Interviewer: The target is a HicB family protein with this sequence: MIEYKGYIGKIEYDPEAKILHGDVINTRDVITFQGTSVAEIEKAFIDSVDDYINWCREENIEPEKPYSGKFNIRISPELHKKIAINAKSLNLSLNTFVEKALQHELASTGI

The starting binder is a nanobody, numbered sequentially along its chain: EVQLVESGGGVVQPGGSLRLSCAASGFSLAHTPVYWYRQAAGIERELIASIRSDGRKHYVKSVKGRFTISRDNSENTMYLQMNSLRAEDTGLYYCATGAYSSSREGAPKHWGQGTLVTVSS

Predicted starting complex, target first:
Amino acid sequence: MIEYKGYIGKIEYDPEAKILHGDVINTRDVITFQGTSVAEIEKAFIDSVDDYINWCREENIEPEKPYSGKFNIRISPELHKKIAINAKSLNLSLNTFVEKALQHELASTGI
Amino acid sequence: EVQLVESGGGVVQPGGSLRLSCAASGFSLAHTPVYWYRQAAGIERELIASIRSDGRKHYVKSVKGRFTISRDNSENTMYLQMNSLRAEDTGLYYCATGAYSSSREGAPKHWGQGTLVTVSS
Repeated sequence: MIEYKGYIGKIEYDPEAKILHGDVINTRDVITFQGTSVAEIEKAFIDSVDDYINWCREENIEPEKPYSGKFNIRISPELHKKIAINAKSLNLSLNTFVEKALQHELASTGI
Repeated sequence: EVQLVESGGGVVQPGGSLRLSCAASGFSLAHTPVYWYRQAAGIERELIASIRSDGRKHYVKSVKGRFTISRDNSENTMYLQMNSLRAEDTGLYYCATGAYSSSREGAPKHWGQGTLVTVSS
């Protein structure tokens, strides 16, 4: 996967059309790009993201931010209690504790 | 160079049917949003039908059930089948495609020249 300005692009090969094609995977808005070589599709990705941002500006639409780092989750009350107690015992904020736990999970899955 | 060429417009009586075609060159339609817009005299161009990258089809209320958008990837061509035509459907019909679309509206980058549809008795 490739990244530009926080947008993450996933590239696939289409053998019928004999093209590389991709789309941004971390937005609800649709951003696509295509090319016939690695160099071409990488440039197309950058161009499509820049064109999307510029189009939003021209239309007075705020571009969808790829990820802010803020989101809401729902967990069991028991788990919430356990992580709050453990974060305090480690002299960590709840946010810092959870962020570290998420990084550990990503490392353990090979992502 | 990306080109979109519409065809199939013409004069038809109310209740009639037309099939519009849009052939693309220099760009594959297979993995990009595709759109049909129309423009009546004195009115801004309006989106009437689309196929998103995931294949979902969307129509404005005024054409839903009467118009069908489709795409033939082997011919790199999109279509608009128009049935039960009304006088209010008269206008210039454009095919369009682009590298992106918002969840709220289409954002075409490439446009055809338009094909005229006239619905009159």

Where do they meet?

Designer: The structures are computed, so every effect on binding is a prediction too. The binder's CDR3 loop makes backbone hydrogen bonds with a target strand at V30 and T32, while its Y100 lies against target I31 and the helical residues D51, Y52 and W55. CDR1 meets target D14, H21 and Q34.

Interviewer: How does T32I/A107L compare with the start?

Designer: Binder T32 only grazes the target's own T32, and A107 rests on target W55. The mutant is a poorer predicted binder. It has no reliable pose to show which larger side chain is responsible.

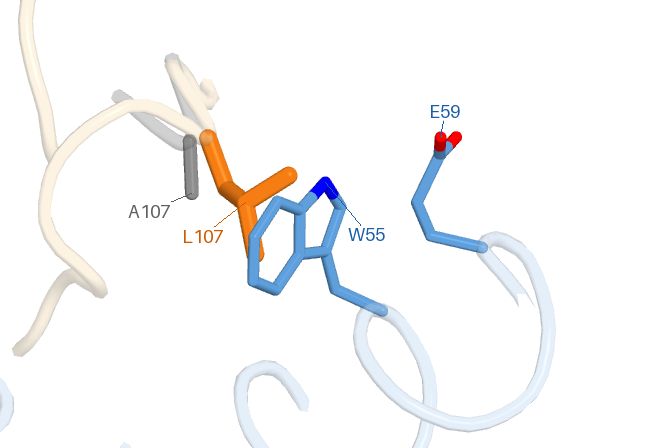
A107L is overlaid on the starting pose, with the old side chain gray, the new one orange, and target W55 and E59 blue. The close-ups each come from a single predicted structure, whose polar contacts are dashed; only those that persist from model to model count as bonds in the text.

Interviewer: What about H31L?

Designer: H31, in CDR1, hydrogen bonds to target D14 and lies against H21. Leucine is predicted to diminish binding. Its placement is uncertain, but its side chain cannot hydrogen bond, which may be the cost.

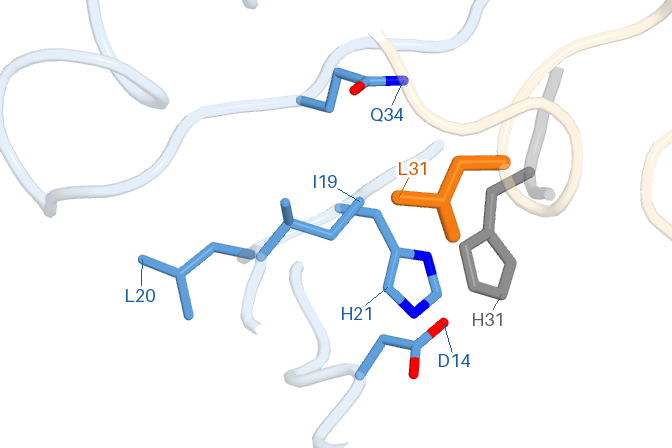
H31L is overlaid on the starting pose near target D14, I19 and H21.

Interviewer: And S101M/A107R, in CDR3?

Designer: S101 pairs its backbone with target V30, and A107 touches target W55. This mutant is a better predicted binder and becomes the incumbent, the design that subsequent changes build on. M101 keeps the backbone bond, while R107 stays on W55 and adds a salt bridge to target E58. Binder T32 also gains a hydrogen bond to target T32. The charge pair plausibly helps, though methionine may contribute.

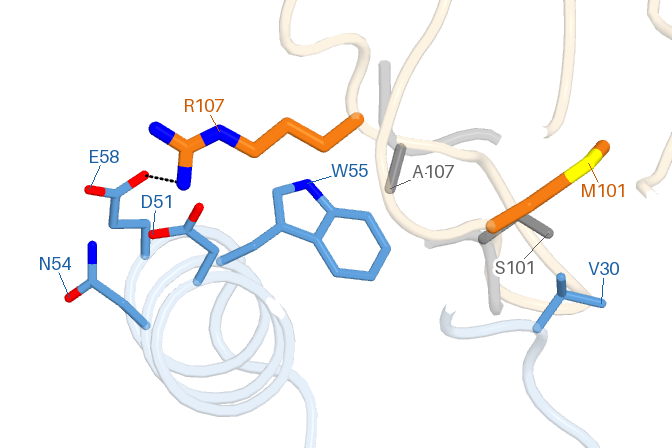
S101M/A107R is shown with target V30, W55 and E58.

Interviewer: What does F27Q/R107I do?

Designer: F27, in CDR1, leans on target Q34, and R107 engages target W55 and E58. The pair is predicted to diminish binding sharply. No dependable pose emerges, but isoleucine cannot form the salt bridge and glutamine lacks the aromatic face, so either could matter.

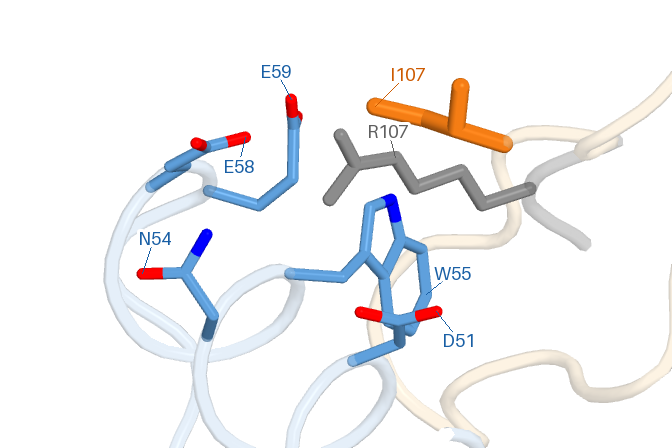
R107I is overlaid on the incumbent's pose beside target W55, E58 and E59.

Interviewer: How about H31E/R52I?

Designer: H31 bonds to target D14, while R52, in CDR2, brushes target R28 and V30. The result is a far poorer predicted binder, with unresolved geometry. Glutamate might be repelled by D14, although its effect cannot be separated from losing the arginine.

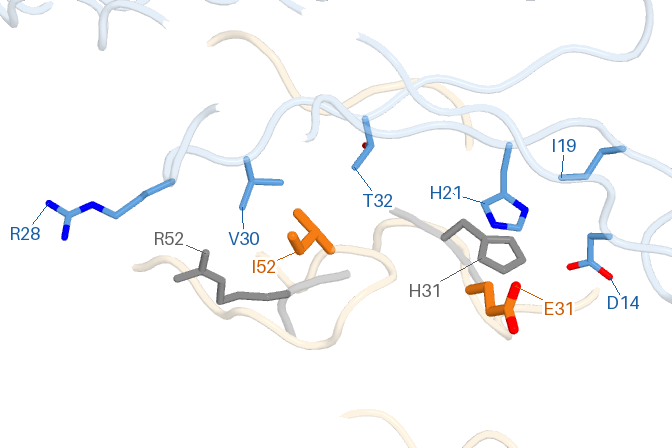
H31E/R52I appears with target D14, H21, R28 and V30.

Interviewer: What happens with S28D?

Designer: S28, in CDR1, has a backbone hydrogen bond with target Q34. Aspartate is predicted to diminish binding greatly. Its contacts are uncertain, but it may disturb the loop or bring negative charge too near target D14.

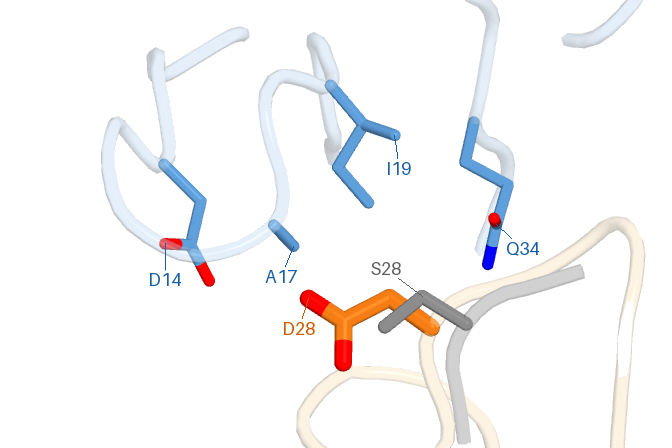
S28D is overlaid on the incumbent's pose near target D14, I19 and Q34.

Interviewer: And A99D/M101R?

Designer: These CDR3 residues pair backbone to backbone with the target strand, A99 at T32 and M101 at V30. Changing both gives a poorer predicted binder without a trustworthy pose. Charged groups may be costly to bury along that strand.

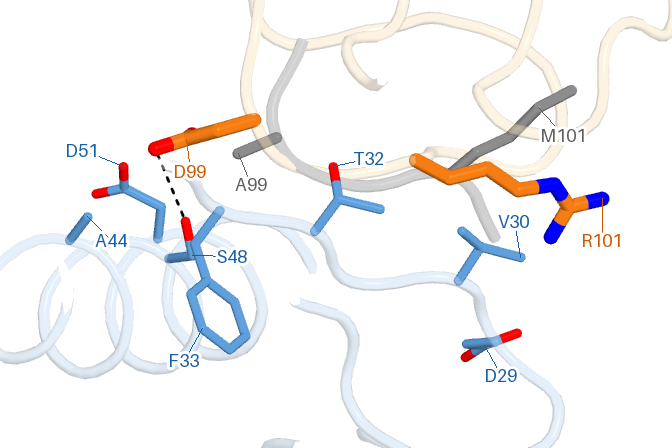
A99D/M101R is shown with target V30, T32, S48 and D51.

Interviewer: Where does T32N/S103P land?

Designer: Binder T32 hydrogen bonds to target T32, and S103, in CDR3, has a backbone bond with target D29. Together the changes are predicted to diminish binding. The new arrangement is unclear; proline may constrain the loop awkwardly, or asparagine may miss threonine's bond.

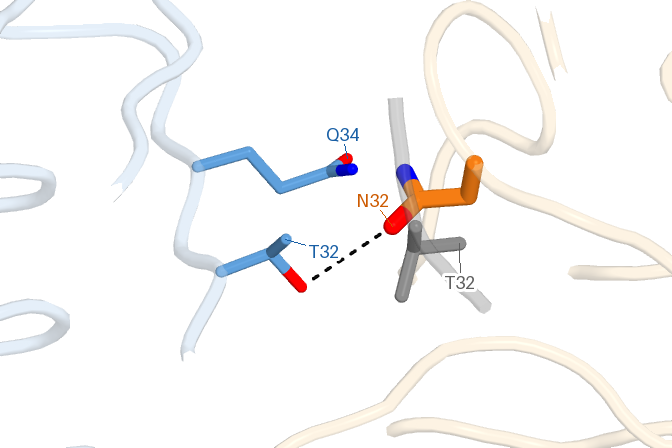
Binder change T32N appears beside target T32 and Q34.

Interviewer: What of T32I/P33A?

Designer: Binder T32 has that same hydrogen bond, and its CDR1 neighbor P33 sits against target V30. This is a poorer predicted binder, and it cannot be placed confidently. Losing either the hydroxyl or the proline ring could loosen CDR1's fit.

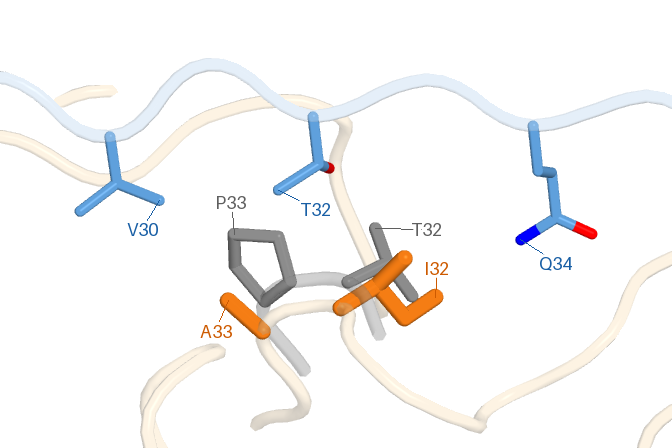
T32I/P33A is shown with target V30, T32 and Q34.

Interviewer: How does S28P fare?

Designer: S28 supplies the backbone bond with target Q34. Proline is predicted to diminish binding, and the pose is uncertain. Since aspartate also loses ground here, a small, neutral, adaptable residue may suit this part of the loop.

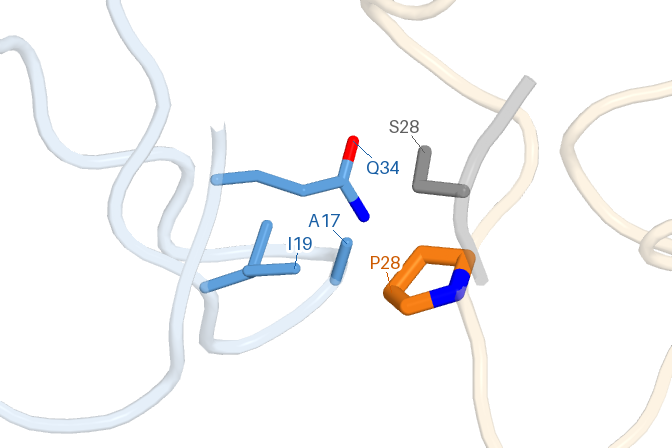
S28P appears near target A17, I19 and Q34.

Interviewer: And A99P/S103G?

Designer: A99 has backbone bonds with target T32, and S103 has one with target D29. The mutant is a far better predicted binder and takes over as incumbent. P99 preserves the bonds to T32. G103 hardly reaches D29, but binder S102 now hydrogen bonds to it. Proline may fit the strand more snugly while glycine lets the loop turn, though neither can be credited alone.

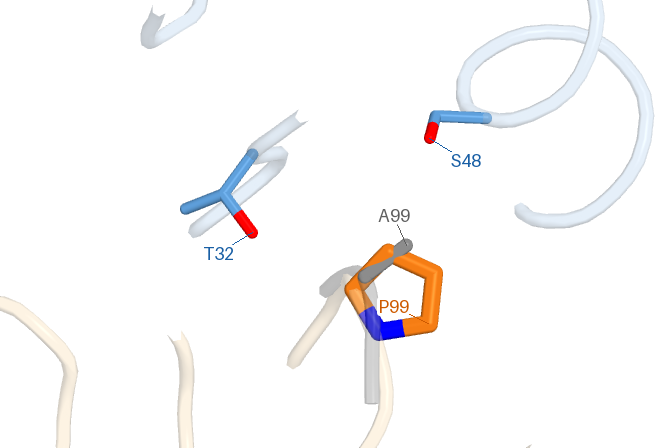
A99P is shown with target T32 and S48.

Interviewer: What comes of E105Y/R107F?

Designer: Both CDR3 residues touch target W55, and R107 also pairs with target E58. The aromatic replacements are predicted to diminish binding. Y105 finds no stable partner, and F107 keeps W55 without the salt bridge. Binder H31 and M101 gain packing against target D14 and V30 respectively, apparently too little to compensate.

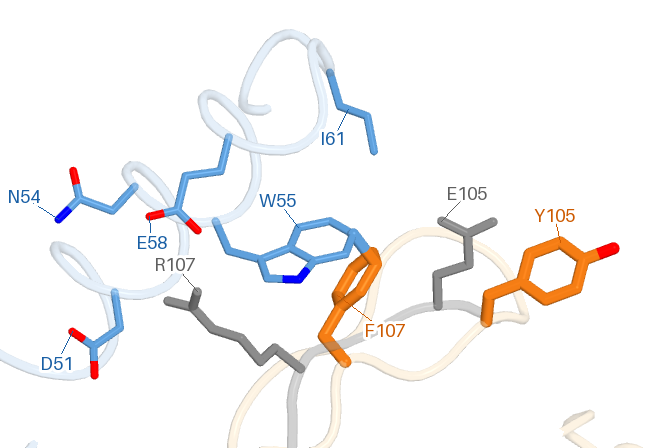
E105Y/R107F appears with target W55, E58 and I61.

Interviewer: What about R104H?

Designer: R104, in CDR3, touches target I61 in the starting design but has no lasting contact in the incumbent. Histidine is predicted to boost binding and is carried forward. It has no steady partner either. Binder H31 gains packing on target D14, while binder T32 loses its hydrogen bond and E105 leaves target W55. These contacts do not explain the gain.

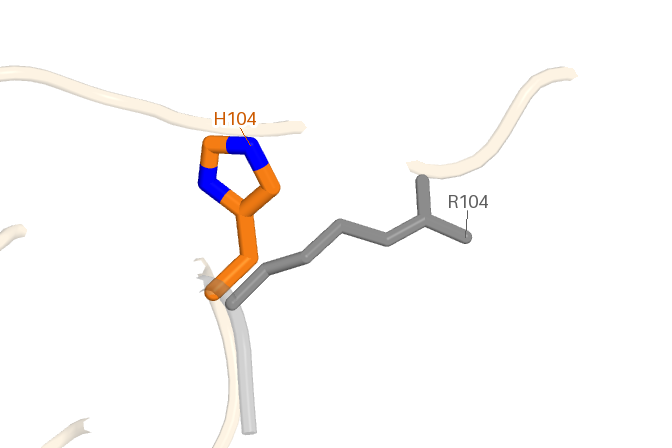
R104H is shown with no target residue close enough to draw.

Interviewer: How does P33Y/M101S compare?

Designer: Both positions meet target V30, P33 through packing and M101 through its backbone. The mutant is a much poorer predicted binder, with no reliable pose. Tyrosine may crowd the strand, and the return to serine may give up something methionine provides.

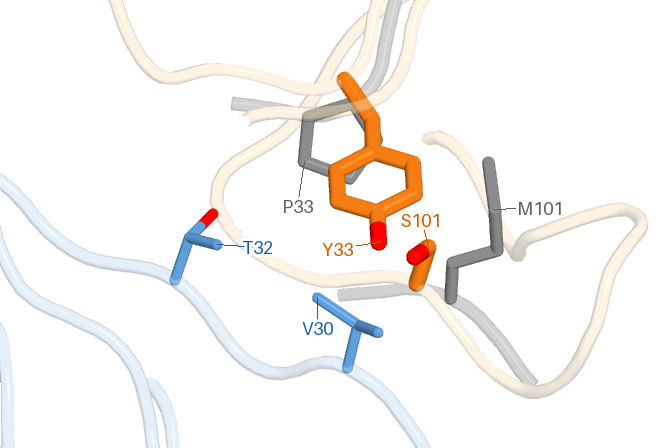
P33Y/M101S appears with target V30 and T32.

Interviewer: And F27L/G106I?

Designer: F27 rests on target Q34, and G106, in CDR3, skims target W55. These changes are predicted to diminish binding substantially. Yet L27 still meets Q34 and I106 still skims W55, so the contacts leave the drop unexplained. The aromatic ring or glycine's flexibility might matter.

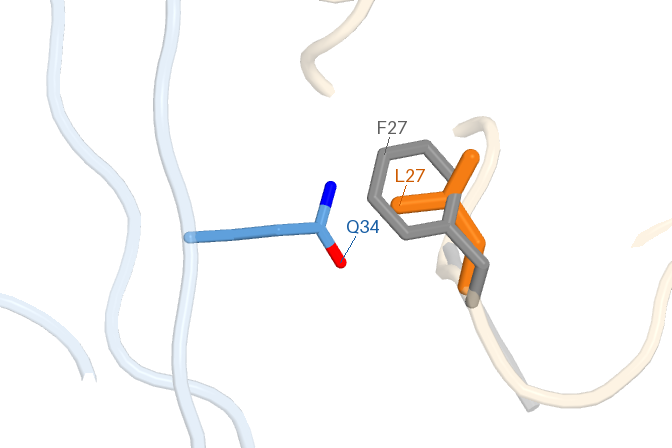
F27L is shown beside target Q34.

Interviewer: What does H31K/G106P do?

Designer: H31 engages target D14 and H21, while G106 lies at the edge of target W55. This makes a far poorer predicted binder whose placement is unclear. Lysine could complement D14's charge but lacks histidine's flat ring, and proline could distort CDR3.

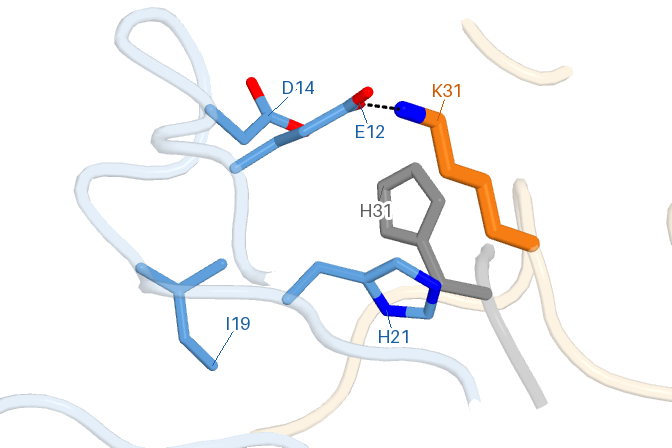
H31K appears with target E12, D14, I19 and H21.

Interviewer: How about P99L?

Designer: P99 makes backbone bonds with target T32 and nestles against S48. Predicted binding is about the same, so the incumbent stays. L99 keeps those bonds but not the S48 contact. Target D51 gains a hydrogen bond from binder Y100 and a salt bridge from R107, while binder H31 loses packing on target D14. Proline's rigidity therefore seems dispensable here.

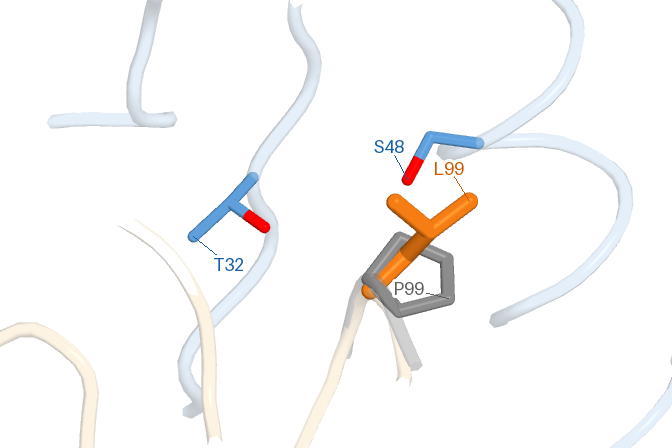
P99L is shown with target T32 and S48.

Interviewer: Which design comes out on top?

Designer: The one carrying A99P/S101M/S103G/R104H/A107R. It is a far better predicted binder than the start, with a moderately confident interface. Its sequence is: EVQLVESGGGVVQPGGSLRLSCAASGFSLAHTPVYWYRQAAGIERELIASIRSDGRKHYVKSVKGRFTISRDNSENTMYLQMNSLRAEDTGLYYCATGPYMSGHEGRPKHWGQGTLVTVSS

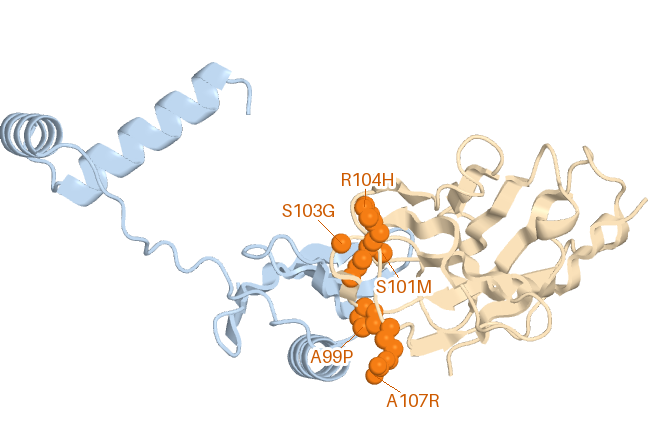
The whole final complex shows the target in pale blue, the binder in pale orange, and side chains that differ from the start as orange spheres.

Interviewer: So what does this target want from a binder?

Designer: The predictions favor a CDR3 whose backbone pairs with target T32 and V30 through positions 99 and 101, with nonpolar proline or leucine at 99 and methionine at 101. Binder Y100 supplies an aromatic face against the helix, and S102 a hydrogen bond to target D29. Arginine suits 107, where it lies on target W55 and, in the final model, pairs with both E58 and E59. Histidine is favored over arginine at 104, and glycines at 103 and 106 may help the loop turn.

In CDR1, the predictions favor keeping aromatic F27 and small S28 at target Q34, H31 at target D14 and H21, and compact P33 at target V30. They disfavor aspartate or proline at binder position 28 and leucine at 31. With less certainty, because those changes come in pairs, they also argue against charged residues at 31, 99 and 101, bulk at 33 or 106, and hydrophobic replacements for R107.